The target is an SGNH domain-containing protein from Roseovarius gahaiensis.

Target sequence: MLVYPNPEAGWNVPKVLQHMIAYDGANPDDLLLTTSYDVFQARNSSAMSYLDQIAGPGIYRAYPHKALCNTLVPGRCVNAVPGKVLYYDDDHLSNTGAEFIAPQLLEAVAKALRD

Starting minibinder: MTKKEKVIEKYEKMQDLLSNAIFIFPSPSGSPPHQRSQQSNILENVFKVLRKEFVKEMKEIEEEEQ

Predicted starting complex, target first:
Amino acid sequence: MLVYPNPEAGWNVPKVLQHMIAYDGANPDDLLLTTSYDVFQARNSSAMSYLDQIAGPGIYRAYPHKALCNTLVPGRCVNAVPGKVLYYDDDHLSNTGAEFIAPQLLEAVAKALRD
Amino acid sequence: MTKKEKVIEKYEKMQDLLSNAIFIFPSPSGSPPHQRSQQSNILENVFKVLRKEFVKEMKEIEEEEQ
Repeated sequence: MLVYPNPEAGWNVPKVLQHMIAYDGANPDDLLLTTSYDVFQARNSSAMSYLDQIAGPGIYRAYPHKALCNTLVPGRCVNAVPGKVLYYDDDHLSNTGAEFIAPQLLEAVAKALRD
Repeated sequence: MTKKEKVIEKYEKMQDLLSNAIFIFPSPSGSPPHQRSQQSNILENVFKVLRKEFVKEMKEIEEEEQ
């Protein structure tokens, strides 16, 4: 199974959220933090194009970015949604973030087992 | 096979496929030690979700059989 690139936040997500709460008056229970989907695509286009060319029997693809990007917020990748902080720094998914993308990997594996 | 046996076999095969997954990290943060750390974190949490789904599916079968 080929696991496609996961988006990087590019900023320290917990620190940005703390700043929003402390200085911008943001409600902790209603926080939304996003980055550009276009930037994700541009940064990862070469790697994804390379992965798209790998063919053969038993090739299965998982797309973690589909859980994060251009789905909950059109044109954006989520770093945090209400009640969930998805990154623990500028590029690593938190435990919550990894759970958030898990269905993309599990769906790909389940498809691979289907008759 | 029983419903329980089919579910057990399915989840065993899913774990095997996940263990053989290939991750691609194209950024400078994609150095070998950094890539292994991120891959390990993702897989550990995916296995945690898979176990939760397995337990849920087994409980649903038990409820149907009662």

All structures and effects on binding described here are computed predictions, not experimental measurements.

## Variant 1: M14H+I22M+S29R+K48R

M14H+I22M+S29R+K48R ranks worse than the starting binder, which remains the working design. In the binder's second helix, K48 forms a salt bridge with target E99, whereas R48 only grazes target N95. H14 keeps the old contacts with target V109 and L113 but brings a polar ring to those hydrophobic side chains. Either change could be costly. The loop mutations alter less: M22 preserves the backbone hydrogen bonds to target M1 and V3, and position 29 stays peripheral.

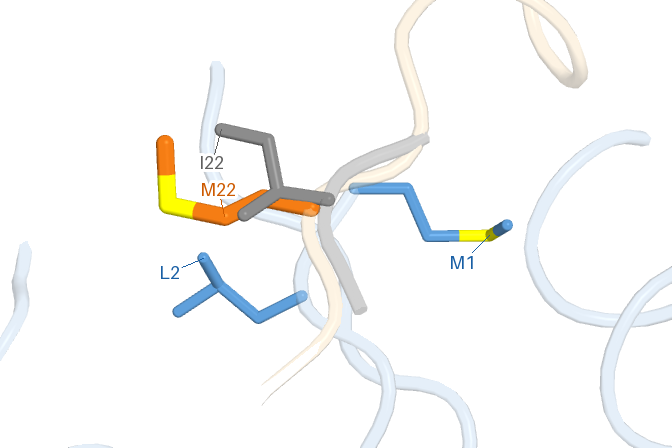
I22M beside target M1 and L2, with the old side chain in gray, the new one in orange and target residues in blue. In every panel, a dashed line is a polar contact in that particular model; the description keeps to bonds found in a majority of the models.

## Variant 2: N45A

N45A is predicted to be neutral and is not kept. In the second helix, the asparagine hydrogen-bonds to target N95, while alanine rests against target A98 and E99. Binder V49 also loses contact with target E99 and A102. The hydrogen bond appears dispensable, perhaps because water can satisfy the same groups.

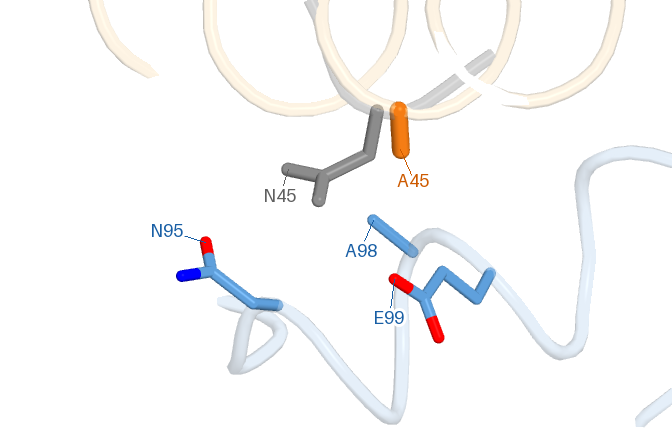
N45A with target N95, A98 and E99.

## Variant 3: M14A+L18I+I42K+E53D

M14A+L18I+I42K+E53D is predicted to diminish binding and is dropped. In the first helix, A14 scarcely reaches target V109 and L113, and I18 loses target L105. In the second, K42 gains a hydrogen bond to target N6 but places a charged residue beside target L93 and I101, while position 53 has little contact to lose. Poorer hydrophobic packing is a plausible cause, though no single mutation can be blamed.

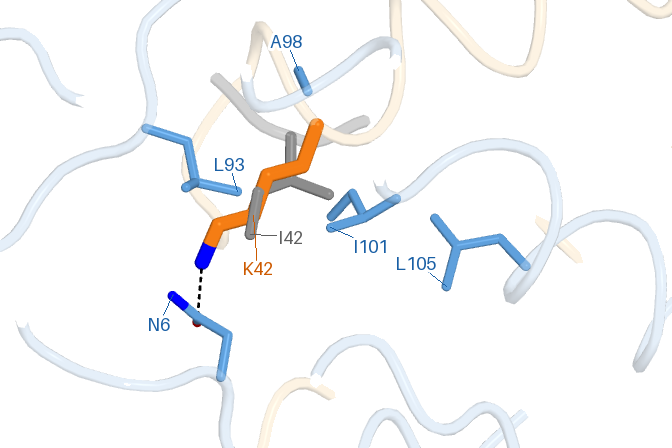
I42K among target N6, L93, A98, I101 and L105.

## Variant 4: I42F

I42F brings a large predicted loss. The isoleucine sits against target I101, and with phenylalanine the binder can no longer be placed reliably. A rigid aromatic ring may not fit the space between the second helix and the target. I42 stays.

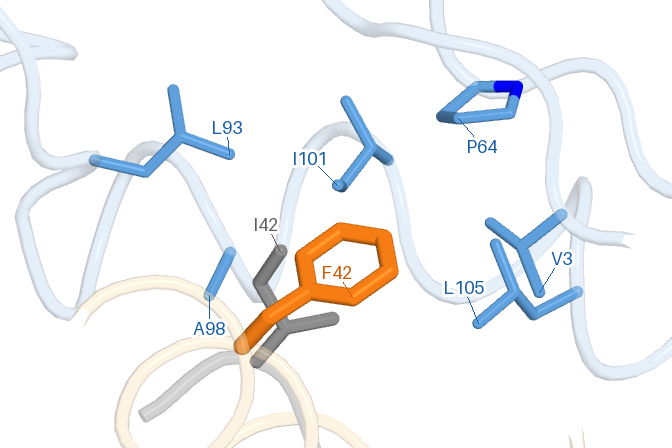
I42F with target residues including L93, I101 and L105.

## Variant 5: M14F

M14F ranks about the same as the working design and is not adopted. The ring keeps methionine's contacts with target V109 and L113 and adds A110 on the same target helix. This first-helix site seems to have room for bulk, but extra contact does not necessarily improve a design.

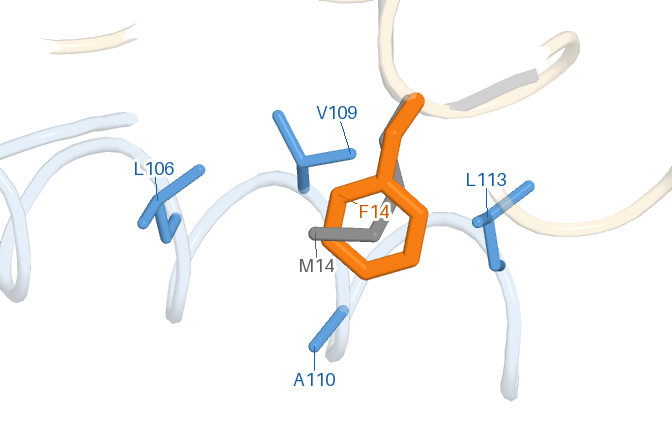
M14F facing target L106, V109, A110 and L113.

## Variant 6: P26V

P26V is predicted to boost binding and enters the working design. This residue in the binder's strand still touches target P5 and trades target A47 for N44, while the salt bridge from binder K48 to target E99 disappears. The contacts do not readily explain the gain. Valine may suit the strand better, since it favors an extended backbone and has the amide hydrogen that proline lacks.

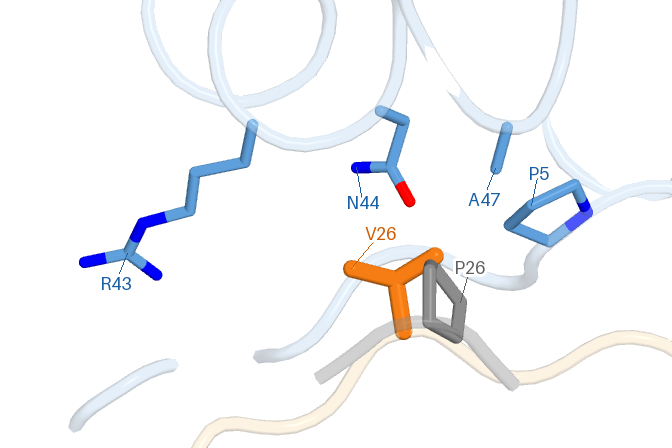
P26V near target P5, R43, N44 and A47.

## Variant 7: F23I

Adding F23I to the P26V design is predicted to be deleterious, so F23 stays. From the strand, phenylalanine reaches target V3 and L105, but isoleucine makes no consistent contact. Binder L18 and I42 also lose target L105 and L93, respectively. A new salt bridge between binder K52 and target E99 apparently cannot compensate for the looser packing.

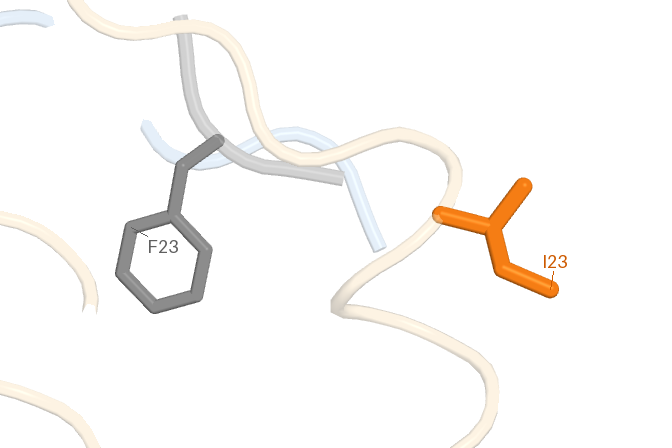
F23I, with the old binder superimposed on the new pose and no target residue near enough to draw.

## Variant 8: F23W

With F23W, the design is expected to be a weaker binder, and the mutation is set aside. Tryptophan meets target V3 and L105 just as phenylalanine does, so the contacts offer no explanation. The larger ring may simply fit less comfortably.

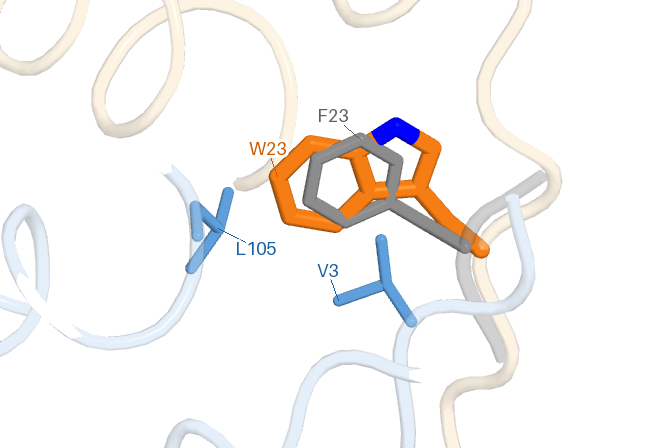
F23W against target V3 and L105.

## Variant 9: Q38F

Q38F leaves predicted binding essentially unchanged. Both side chains extend from the second helix to lie against target H92. Elsewhere, binder H34 loses its hydrogen bond to target D91, while binder L17 and P28 gain contacts with target Y60 and E8, respectively. These shifts may cancel out, and Q38 is retained.

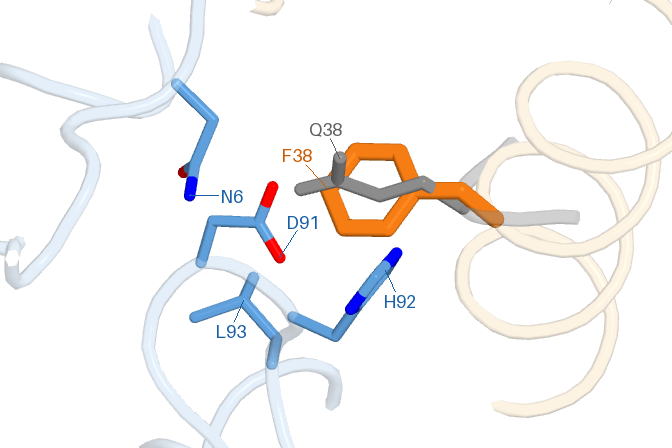
Q38F beside target N6, D91, H92 and L93.

## Variant 10: F23L

F23L ranks worse and is discarded. Leucine still touches target V3 but falls short of target L105, which binder L18 also loses. Binder I22 gives up a backbone hydrogen bond to target V3, although new contacts appear farther along the chain. In this working design, hydrophobicity alone seems insufficient to replace the shape of F23.

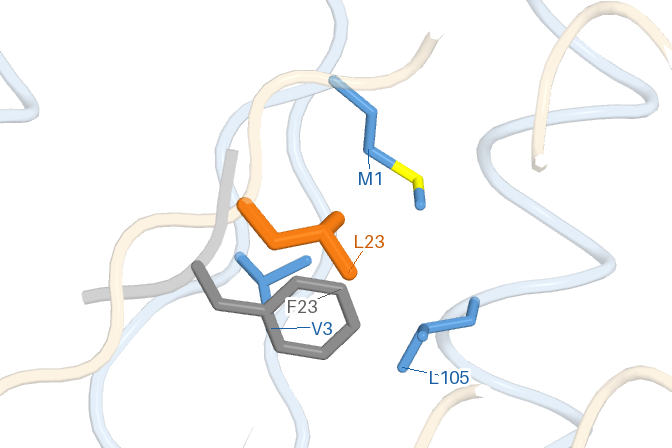
F23L with target M1, V3 and L105.

## Variant 11: V46T

V46T yields a predicted gain and joins P26V in the working design. Threonine is close to valine in size and touches the same target residues, A102, L105 and L106. The differences lie away from the second helix: binder L17 gains contacts with target Y60 and A112, and binder N20 pairs its backbone with target M1. Among the losses, binder F23 leaves target L105. The benefit may come from a subtle reseating of the binder, as the new hydroxyl shows no hydrogen bond to the target.

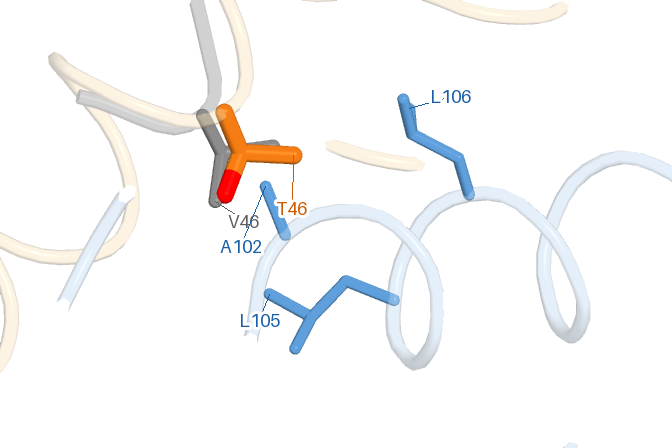
V46T facing target A102, L105 and L106.

## Variant 12: M14S+L17N+I42Q+E53F

M14S+L17N+I42Q+E53F is predicted to be strongly deleterious and is rejected. In the working design, M14 and L17 cover the target patch around V109, I42 meets target L93, I101 and L105, and E53 is marginal. The variant gives no dependable model of the complex, plausibly because so much of its hydrophobic face has turned polar.

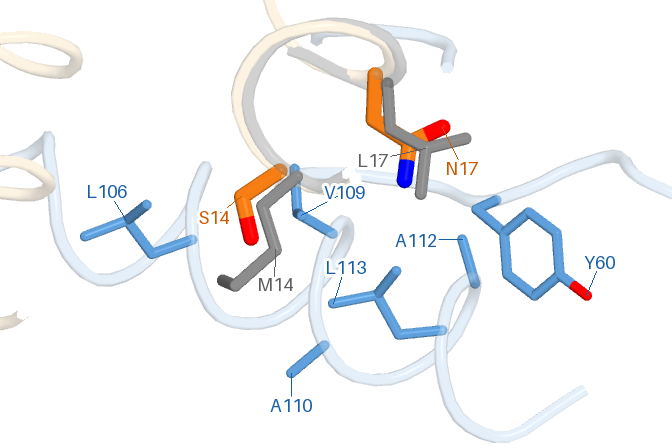
L17N and M14S with target residues including Y60, V109, A110 and L113.

## Variant 13: M14V+L18F+I42L+E53R

M14V+L18F+I42L+E53R ranks far worse, leaving the working design as it is. Its placement on the target is too uncertain to assign new contacts. Binder positions 14, 18 and 42, which previously lined the target helix from I101 to A110, all remain hydrophobic. Side-chain shape may therefore matter, although an effect of the charge reversal at position 53 cannot be excluded.

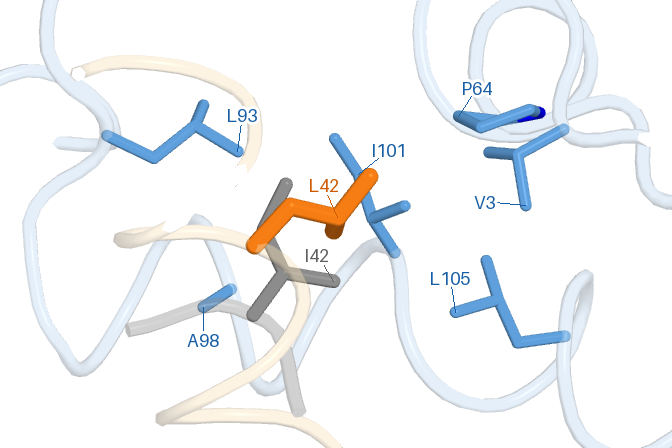
I42L with target residues including V3, L93, I101 and L105.

## Variant 14: Q38E

Q38E produces neither a predicted gain nor a loss and is not carried forward. Like glutamine, glutamate leans on target H92 and hydrogen-bonds to the backbone of target L93. Together with Q38F, this suggests that the position tolerates quite different chemistries.

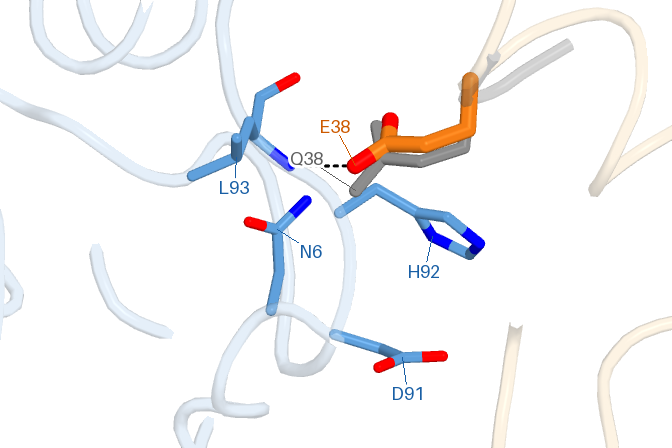
Q38E near target N6, D91, H92 and L93.

## Variant 15: L17E+F23L+S29A+K48D

L17E+F23L+S29A+K48D is predicted to diminish binding sharply and is dropped. No trustworthy bound arrangement emerges, so only the old contacts offer clues. E17 would put a charge where leucine meets target Y60, V109, A112 and L113, and D48 could repel target E99. F23L was already unfavorable in an earlier working design, while S29 has little contact to lose.

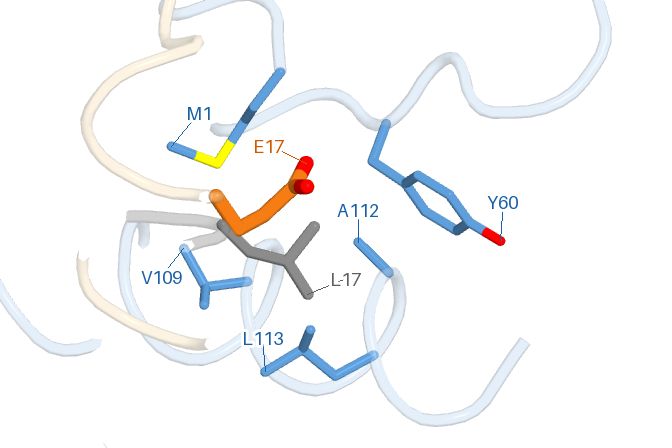
L17E among target M1, Y60, V109, A112 and L113.

## Variant 16: F23I with T46 present

F23I, now added to P26V+V46T, is predicted to be neutral and is not kept. Position 23 moves from target V3 to M1, and binder I24 gains a backbone hydrogen bond to target M1 and contact with target L2, suggesting that the strand slides. Binder L17 and L18 lose some contacts. The same mutation ranked worse before V46T and may cost less now because F23 no longer reaches target L105.

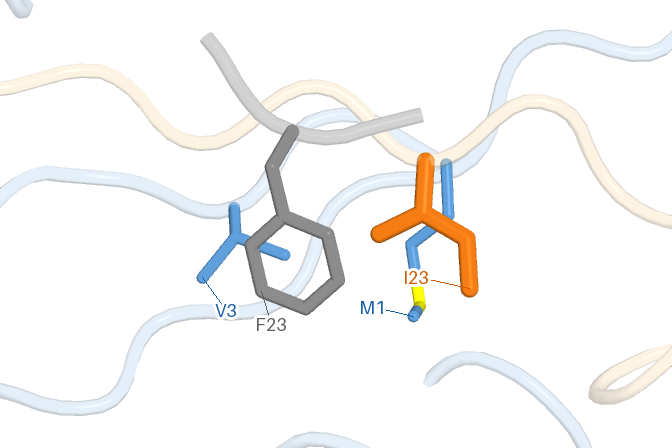
F23I beside target M1 and V3, with the old binder superimposed on the new pose.

## Variant 17: T46I

T46I is expected to make a much weaker binder, so threonine stays. Isoleucine retains target A102 and L105 but loses L106. The hydrogen bonds that arrived with V46T, from binder L17 to target Y60 and binder N20 to target M1, also vanish. Since valine and threonine are both accommodated, the larger side chain probably disturbs a close fit between the helices.

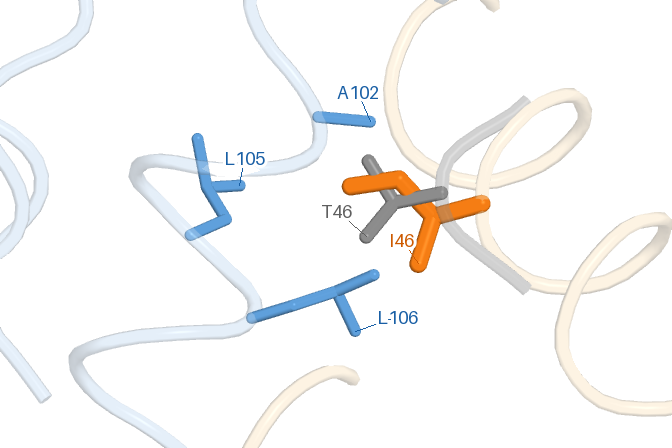
T46I against target A102, L105 and L106.

## Variant 18: F23Y+I24Y+P28I+K48D

For F23Y+I24Y+P28I+K48D, the predicted loss is large, and the working design stands. Binder Y23 adds contact with target L105, Y24 with target Y50, and I28 with target E8 and R43. However, D48 has no lasting contact, and binder I42 loses target L105. These changes hardly account for so large a drop, though crowding by the tyrosines or repulsion between D48 and target E99 could contribute.

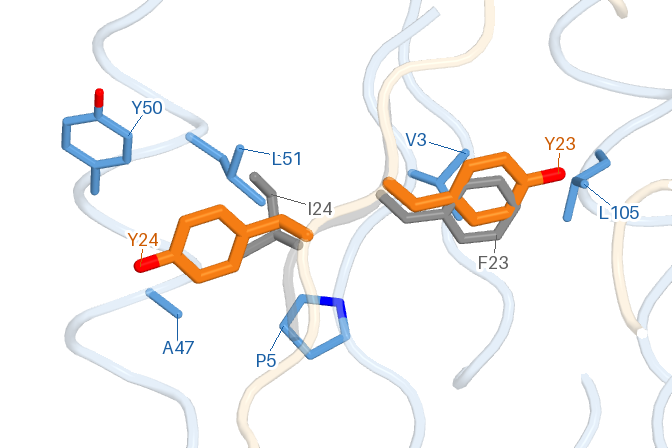
I24Y and F23Y with target residues including V3, Y50, L51 and L105.

## Variant 19: L17F+I22E+F23I+H34D

L17F+I22E+F23I+H34D is predicted to be beneficial and becomes the working design. F17 keeps target Y60, V109 and A112 and adds M1, while giving up target L113 and the hydrogen bond to Y60. D34 largely withdraws from target H92.

E22 retains only its backbone pairing with target M1, and I23 moves from target V3 to M1. Binder I24 takes over the former role of I22, pairing with target M1 and V3 and touching L2, so the strand appears to have slipped by two residues. F23I alone was neutral in this background, which implies that the gain needs at least one of the other mutations, but none is tested separately.

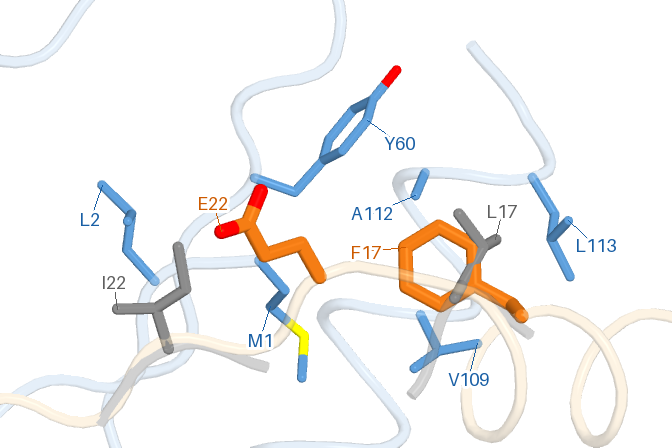
L17F and I22E with target M1, L2, Y60, V109, A112 and L113.

## The final design

The best design carries L17F+I22E+F23I+P26V+H34D+V46T. It ranks far better than the starting binder, and its interface is predicted with confidence.

Final sequence: MTKKEKVIEKYEKMQDFLSNAEIIFVSPSGSPPDQRSQQSNILENTFKVLRKEFVKEMKEIEEEEQ

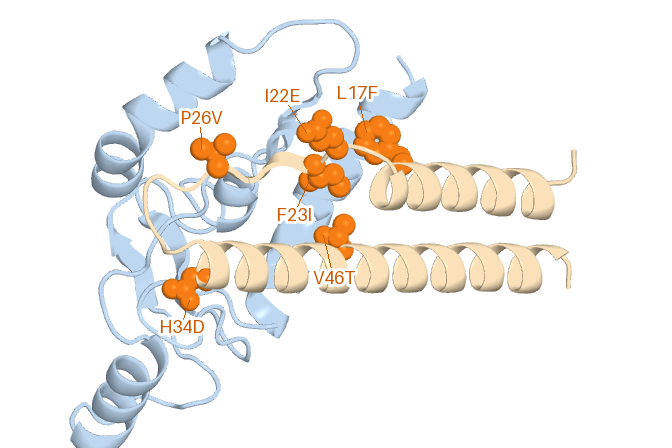
The final complex, with the target in pale blue, the binder in pale orange and side chains that differ from the start as orange spheres.

## What this target wants from a binder

The predictions favor a fitted hydrophobic face along the target helix from I101 to L113, supplied by binder M14, F17, L18, I42, V49 and L50. Position 14 accepts methionine or phenylalanine, and position 17 appears to suit leucine or phenylalanine. Position 42 does best as isoleucine, and position 46 as a small residue, with threonine ahead of valine.

They also favor a binder strand that pairs with the backbone of target M1 and V3, in the final design through positions 22, 24 and 26. Valine is preferred to proline at 26. The choice at 23 depends on context: phenylalanine leads before V46T, and isoleucine is tolerated afterward.

Around this core, binder Q38 and N41 hydrogen-bond to the backbone of target L93, and binder K48 and K52 form salt bridges with target E99. Positions 38 and 45 tolerate the substitutions tried without any predicted gain.

The clearest things to avoid are phenylalanine at binder position 42 and isoleucine at 46, followed by tryptophan or leucine at 23. Polar residues at 14, 17 or 42 and aspartate at 48 also look unfavorable, although that evidence comes only from variants with several mutations.